Engineer: The target is a thioredoxin-dependent peroxiredoxin from Bacteroidota, with this sequence: MALKATTPAPDFTLPSTEGPDFTLSQTAAGKPLILYFYPKDFTRGCTKEACEFRDQFEFFRKQDIPVWGISRDSVETHHRFRQHHKLPFHLLADEQGTVASLYKATVPLLPLTLRVTYLLDKHHTIVGVYDNMFGAEKHIQQMIDTIRQGSHAADHALKL

The starting design is a 64-residue minibinder: MTTDEFKELLLEYVKGYFDDPDDVELEDLPDDDVDRIFARTKQELASGNAKGSYLIAIRRVPAQ

Predicted starting complex, target first:
């Protein structure tokens, strides 16, 4: 099962399309962010999710909440995926699935990355967890609704 | 059952964790993990707890 809200987000370092490496505690120091884990670049479901984040990018930009996608694909594949779909955000290469495992975003028996989205506050505490049982669009819309409406169980945590 | 046959069975089990089963392919299953899971599955079958079913035995393999 995914990490729960109120959990400190584990620190990690991964190669990024922004280059050089992304280290959560350094690159995103003092900033809220979205970490979304997904199975693989260029599949139908993962393309749909990435394009939905792209289409909603202005909302996240206005909230000053950076988006970072994470899959097992190489940085080279991520660059092609970003360019092909004109994604305005960057991607992280978790080739061994180690970070997905650390975030409990893997299949139980195998280091294969599942679709899980985490919203982190400026202290890098997990304040939202979105498990995609019903499609990529529901992840993103549910997170947007929570941020926009200011739900009080999540609001003090979303004081990003 | 051969390793290749087991790999196909494991793929069908794993697809159940994906909202789009096309997000995972046979080539995505690492060989070392397949071998480990196959060995554990055979142990579960030998114990009798899986009643001769590979799928029941796979469900009994501990998570990583």
């Amino acid at each position: 099962m995914a990490l729960k809200a109120t959990t400190p987000a584990p620190d990690f370092t991964l190669p990024s399309t922004e280059g050089p490496d992304f280290t959560l505690s350094q690159t995103a120091a003092g900033k809220p962010l979205i970490l979304y884990f997904y199975p693989k670049d260029f599949t139908r479901g993962c393309t749909k999710e990435a394009c939905e984040f792209r289409d909603q990018f202005e909302f996240f930009r206005k909230q000053d909440i950076p988006v970072w996608g994470i899959s097992r694909d190489s940085v080279e594949t991520h660059h092609r995926f970003r360019q092909h779909h004109k994604l305005p955000f960057h991607l992280l290469a978790d080739e061994q699935g180690t970070v997905a495992s650390l975030y409990k975003a893997t299949v139980p028996l195998l280091p294969l990355t599942l679709r899980v989205t985490y919203l982190l506050d400026k202290h890098h505490t997990i304040v939202g967890v979105y498990d995609n049982m019903f499609g990529a669009e529901k992840h993103i819309q549910q997170m947007i609704d929570t941020i926009r409406q200011g739900s009080h169980a999540a609001d003090h945590a979303l004081k990003l | 059952m051969t390793t290749d046959e087991f790999k196909e069975l494991l793929l069908e089990y794993v697809k159940g964790y994906f909202d789009d089963p096309d997000d995972v392919e046979l080539e995505d299953l690492p060989d070392d993990d397949v071998d480990r899971i196959f060995a554990r599955t055979k142990q579960e079958l030998a114990s009798g707890n899986a009643k001769g079913s590979y799928l029941i035995a796979i469900r009994r393999v501990p998570a990583q």

How does it sit on the target?

Analyst: All structures and binding changes here are computed, and none has been checked by experiment. The binder's three helices gather around a hydrophobic target loop. Binder Val14 and Tyr17 meet target Val107, binder Ile37 lies against target Leu109 and Leu110, and the binder's tail reaches target Pro108. In the loop after helix 1, binder Phe18 rests among target Pro39, Val107 and Leu114, and a run of acidic residues pairs with target Lys40, Arg44 and Arg115.

Engineer: With that design as the template, what do Asp28 to Trp and Gln64 to Glu do?

Analyst: They bring a large predicted loss. In the template, binder loop residue Asp28 forms a salt bridge with target Lys40, and the binder's terminal Gln64 shares a backbone hydrogen bond with target Pro108. The variant cannot be placed reliably. Losing the bridge may matter, but the two effects cannot be separated.

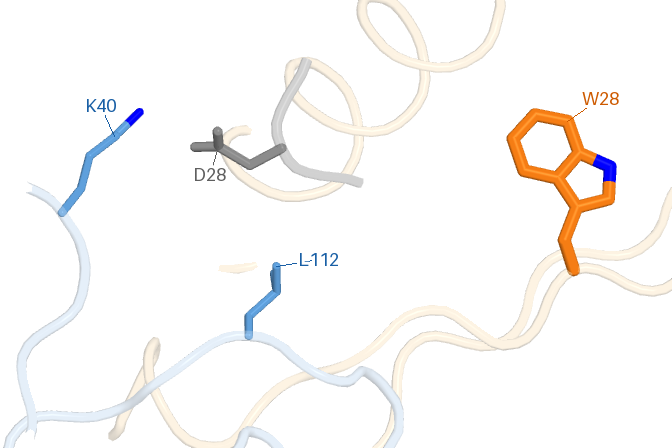
Asp28 to Trp overlaid on the template's pose near target Lys40 and Leu112, with the old side chain gray, the new one orange and target residues blue. Throughout, dashed lines are the polar contacts of just the one model drawn; the text follows the consensus of the predictions, so the two can differ.

Engineer: What about Asp23 to Glu with Glu25 to Asp, in the binder's acidic loop?

Analyst: Predicted binding is essentially unchanged, so the template stays. Both positions keep their salt bridges, to target Arg115 and Lys40 respectively. Binder Glu23 trades a hydrogen bond to target Thr43 for packing against Thr43 and Cys46. The loop seems to accommodate these changes in length while the charges remain.

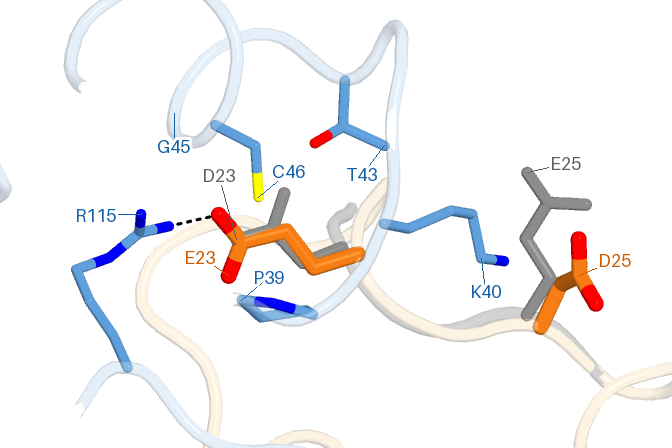
Asp23 to Glu and Glu25 to Asp, with target Lys40, Thr43, Cys46 and Arg115.

Engineer: And Ile58 to Met, in helix 3?

Analyst: It is predicted to be harmful. Binder Ile58 only grazes target Leu109, and methionine finds no lasting contact. Binder Tyr54 gains contact with that leucine, but binder Val61 and Ala63 lose their hold on the target loop, suggesting that the helix's end sits less well.

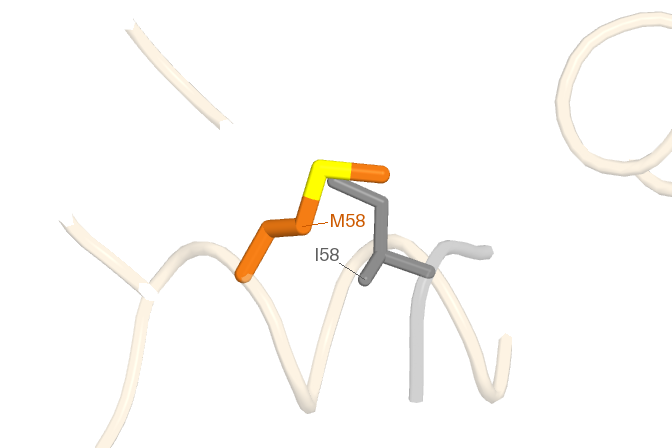
Ile58 to Met, with the template overlaid on the new pose and no target residue near enough to draw.

Engineer: How does Tyr13 to Ile fare in helix 1?

Analyst: Predicted binding is sharply reduced. Binder Tyr13 merely brushes target Leu109, and isoleucine makes no consistent contact. So small a difference does not explain the result; the ring may help support the binder's own fold.

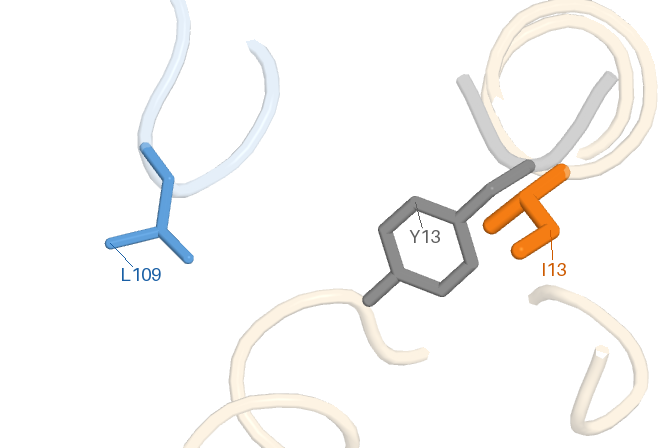
Tyr13 to Ile beside target Leu109.

Engineer: Suppose the loop takes Asp19 to Tyr and Leu29 to Gln.

Analyst: That pair is predicted to impair binding severely. Binder Asp19 pairs with target Arg115, while binder Leu29 skims target Leu110 and Leu112. The variant has no dependable placement. Removing a charge or adding polarity beside the leucines could each contribute.

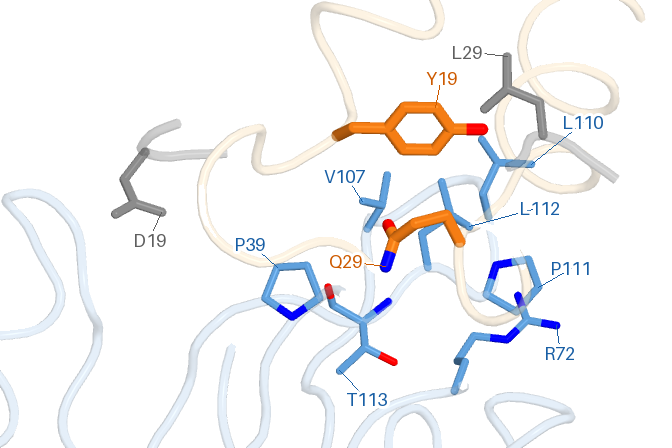
Asp19 to Tyr and Leu29 to Gln overlaid on the template's pose, near target Pro39, Val107, Leu110 and Leu112.

Engineer: What happens with Tyr17 to Lys, in helix 1?

Analyst: It scores far below the template in the predictions. The tyrosine covers target Val107 and Pro108, whereas lysine reaches only the valine. Binder Ala63 also loses target Pro108. A broad ring probably suits this nonpolar patch better than a flexible, charged chain.

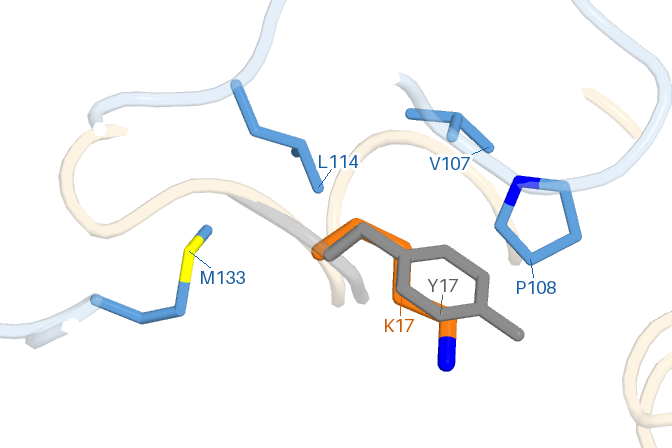
Tyr17 to Lys with target Val107, Pro108, Leu114 and Met133.

Engineer: And Phe18 to Trp in the loop, with Ile37 to Leu in helix 2?

Analyst: The result is a predicted loss. Binder Trp18 keeps target Pro39 but gives up Val107 and Leu114, and binder Leu37 keeps target Leu110 but gives up Leu109. New contacts from helix 1 apparently fail to compensate. Both replacements are hydrophobic, so shape seems to matter, though neither can be blamed alone.

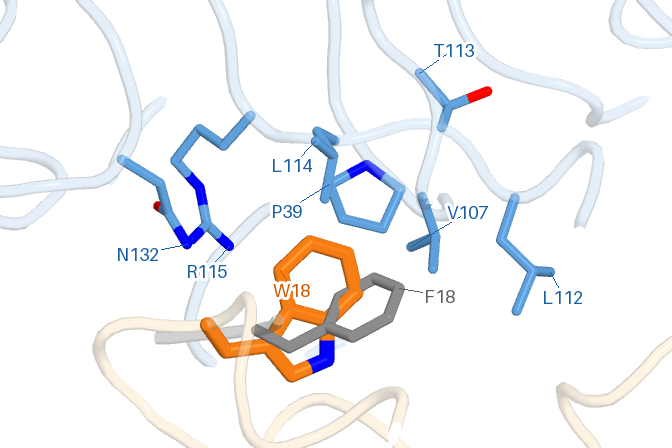
Phe18 to Trp among target Pro39, Val107, Leu112 and Leu114.

Engineer: What does Asp28 to Val do by itself?

Analyst: It is predicted to be very harmful. Valine cannot form this loop position's salt bridge to target Lys40, and no reliable binding arrangement emerges. As with the earlier tryptophan, a hydrophobic group replaces the acid, which suggests that the carboxylate is important.

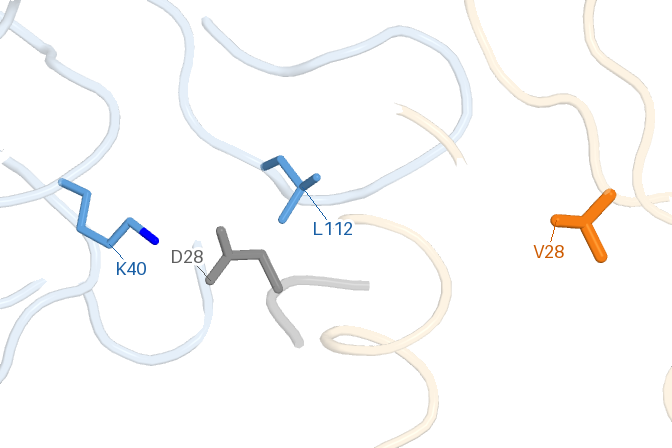
Asp28 to Val overlaid on the template's pose, beside target Lys40 and Leu112.

Engineer: How about Arg36 to Gly, in helix 2?

Analyst: Predicted binding is greatly reduced. Binder Arg36 hydrogen-bonds to the backbone of target Leu109, while the variant's position on the target is uncertain. Glycine removes the side chain and also tends to loosen helices, so the cause may go beyond that bond.

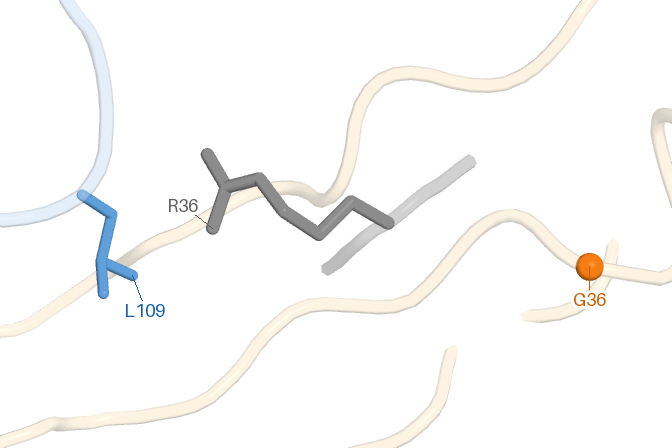
Arg36 to Gly overlaid on the template's pose, next to target Leu109.

Engineer: What comes of Asp23 to Glu in the loop, with Pro62 to Phe in helix 3?

Analyst: They give a large predicted gain, and this design becomes the template. Binder Pro62 hardly reaches target Leu109, whereas phenylalanine lies against both Pro108 and Leu109. Binder Glu23 retains target Pro39 and the bridge to Arg115, without the hydrogen bond to Thr43. Binder Leu29 and Pro30 also settle onto target Leu110 and Pro111, respectively.

In exchange, binder Asp20 loses its bridge to target Arg44, and binder Arg36 and Val61 lose their hydrogen bond and packing at target Leu109. Fuller coverage of the hydrophobic loop plausibly outweighs those losses, but neither substitution appears alone, so the credit belongs to the pair.

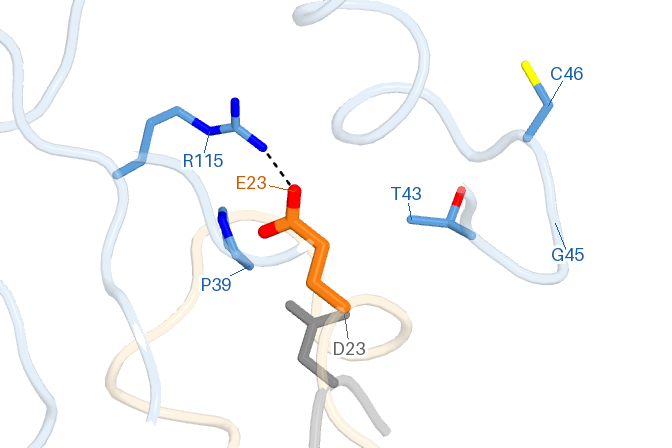
Asp23 to Glu with target Pro39, Thr43, Gly45, Cys46 and Arg115.

Engineer: On this template, what do Pro30 to Ile in the loop and Val61 to Thr in helix 3 do?

Analyst: They are predicted to impair binding heavily. Binder position 30 moves from target Pro111 to Leu110, while position 61 remains at the fringe of target Leu109. The binder shifts, and its Asp28 loses the bridge to target Lys40. Proline's rigidity may hold the loop in register, although threonine could contribute to the loss.

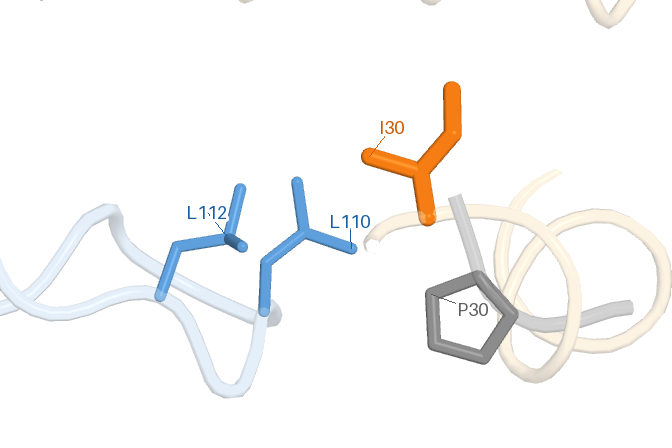
Pro30 to Ile near target Leu110 and Leu112, with the template overlaid on the new pose.

Engineer: And Glu23 to Lys together with Ile37 to Ala?

Analyst: This round brings a large predicted loss. The first substitution reverses a loop charge facing target Arg115, and the second trims a helix 2 side chain covering target Leu109 and Leu110. Either could hurt, and there is no trustworthy pose from which to read new contacts.

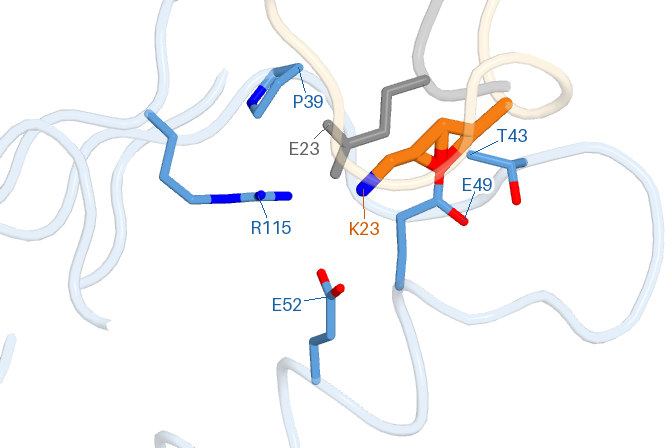
Glu23 to Lys with target Pro39, Thr43, Glu49, Glu52 and Arg115.

Engineer: What about Leu29 to Asn, in the loop?

Analyst: Its modelled binding scores far below the template's. Binder Leu29 rests on target Leu110, and the asparagine variant cannot be positioned with confidence. A small polar amide is probably a poor partner for that leucine.

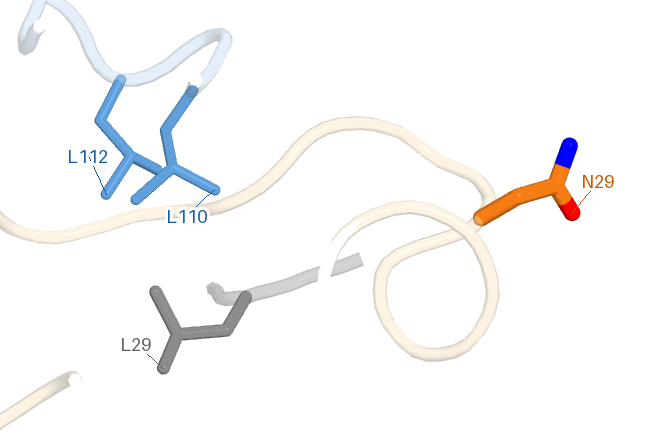
Leu29 to Asn overlaid on the template's pose, near target Leu110 and Leu112.

Engineer: How does Glu23 to Lys fare on its own?

Analyst: It is predicted to be strongly harmful. Lysine touches target Thr43 but loses the packing on Pro39 and the salt bridge to Arg115. Aspartate and glutamate both make that bridge, so this loop position appears to need a negative charge.

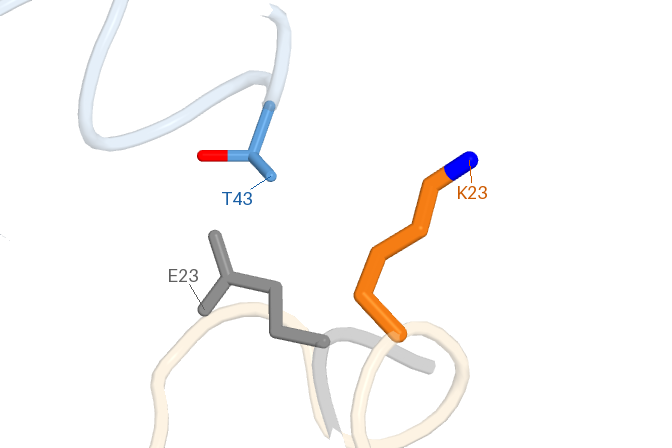
Glu23 to Lys beside target Thr43, with the template overlaid on the new pose.

Engineer: What happens with Asp33 to His, in helix 2?

Analyst: Predicted binding is improved, and the substitution joins the template. Aspartate contacts target Leu110, while histidine spans both Leu110 and Pro111. A largely uncharged ring probably fits this nonpolar surface better than a carboxylate. Elsewhere, binder Asp20 gains a hydrogen bond to the backbone of target Gly45, and binder Glu25 pairs with target Lys40 as it does in the starting design, so some benefit may be indirect.

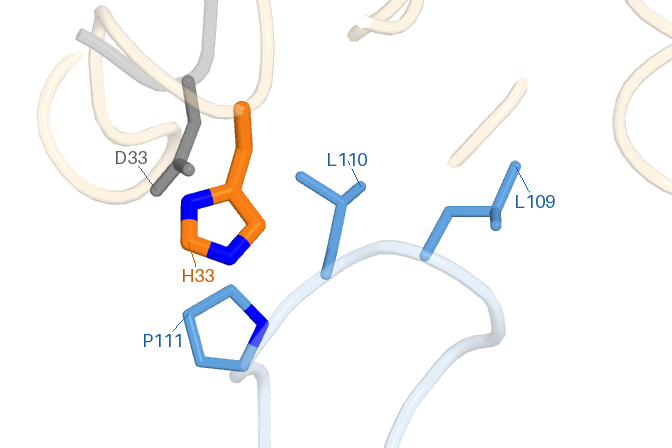
Asp33 to His with target Leu109, Leu110 and Pro111.

Engineer: And Arg40 to Lys, farther along that binder helix?

Analyst: It is predicted to be harmless, with no real gain, so the template keeps arginine. Lysine preserves the charge but has only glancing contact with target Leu109, where arginine packs. Binder Glu23 meanwhile picks up target Cys46. The arginine's packing may be minor, or its loss may be offset.

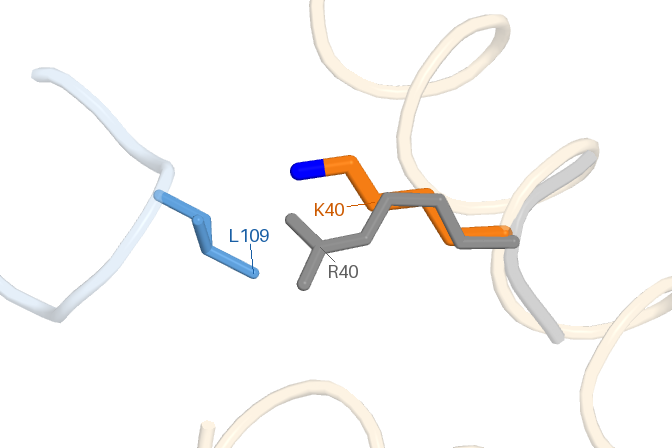
Binder Arg40 to Lys beside target Leu109.

Engineer: Suppose Tyr17 to Glu comes with Asp19 to Asn.

Analyst: Predicted binding is steeply reduced. On helix 1, binder Glu17 loses the tyrosine's contacts with target Val107 and Pro108. In the loop, neutral Asn19 replaces the bridge to target Arg115 with faint contacts. Between them, binder Phe18 leaves target Pro39 and gains Pro108. Both packing and charge pairing suffer, and their shares are unknown.

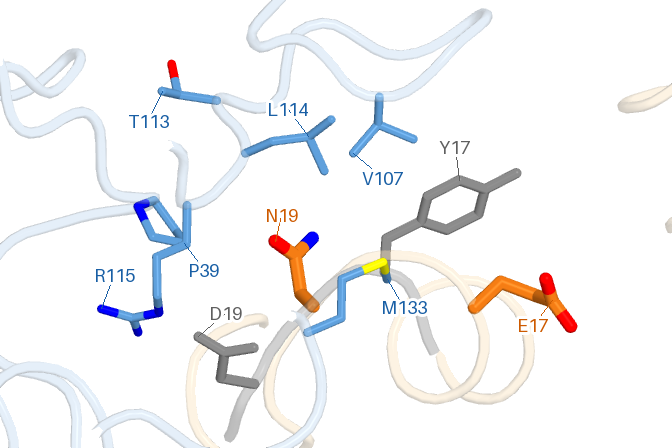
Tyr17 to Glu and Asp19 to Asn near target Pro39, Val107, Leu114 and Arg115, with the template overlaid on the new pose.

Engineer: What does Tyr17 to Val do?

Analyst: That is a predicted loss. Valine is nonpolar but short, only skimming target Val107 and Leu114 and missing Pro108. Taken with lysine and glutamate, it suggests that this helix 1 position needs the reach and flat face of a ring as well as hydrophobicity.

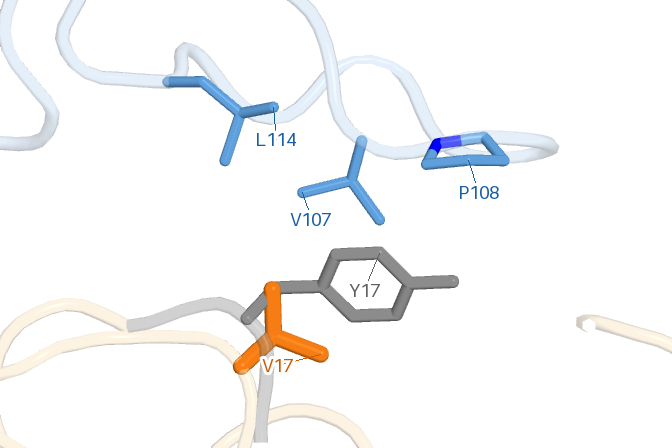
Tyr17 to Val with target Val107, Pro108 and Leu114.

Engineer: How about Pro30 to Leu, in the loop?

Analyst: It is predicted to impair binding severely. Like isoleucine, leucine contacts target Leu110 instead of Pro111, and the binder shifts. Binder Asp19, Asp20 and Asp22 lose contacts with target Arg115, Gly45 and Thr43, respectively. As a lone substitution, it strengthens the inference that proline sets the loop's shape.

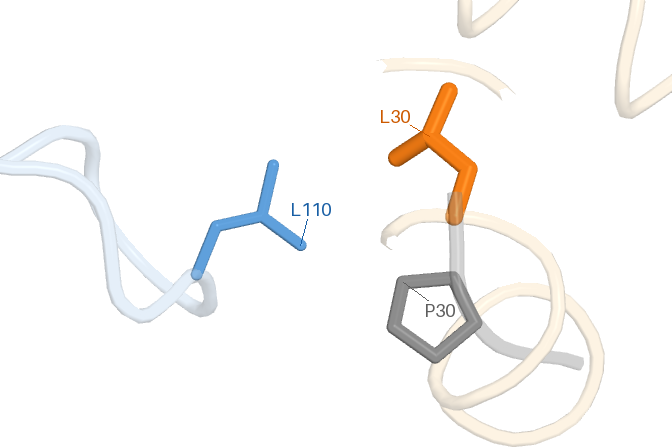
Pro30 to Leu beside target Leu110, with the template overlaid on the new pose.

Engineer: Which design comes out best overall?

Analyst: The one carrying Asp23 to Glu, Asp33 to His and Pro62 to Phe. Its predicted binding is far above the starting design's, and its interface is modelled with confidence. Its sequence is: MTTDEFKELLLEYVKGYFDDPDEVELEDLPDDHVDRIFARTKQELASGNAKGSYLIAIRRVFAQ

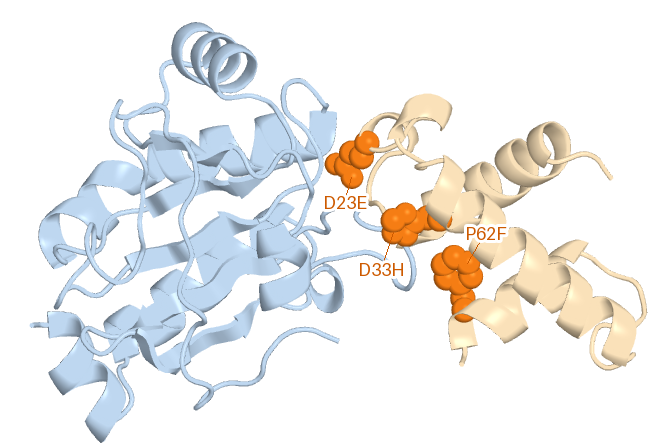
The whole final complex, with the target pale blue, the binder pale orange and side chains that differ from the start as orange spheres.

Engineer: So what does this target want from a binder?

Analyst: The predictions favor broad, well-fitted coverage of the target's hydrophobic loop from Val107 to Leu114. On the binder, that means aromatic rings at 17 and 18, leucine at 29, proline at 30, histidine at 33, isoleucine at 37 and phenylalanine at 62. They also favor an acidic binder loop, with positions 19 and 23 facing target Arg115 and positions 25 and 28 facing target Lys40. The case for binder positions 18, 19, 25, 37 and 62 is less direct, resting on contacts and paired substitutions.

Swaps that preserve charge appear tolerated at binder positions 23, 25 and 40. The predictions argue against removing the acid at 28, reversing the charge at 23, putting a short or charged residue at 17, making 29 polar, or exchanging Pro30 for a larger aliphatic residue. They also favor keeping binder Tyr13, Arg36 and Ile58, which may support the binder's shape despite having little direct part in the final interface.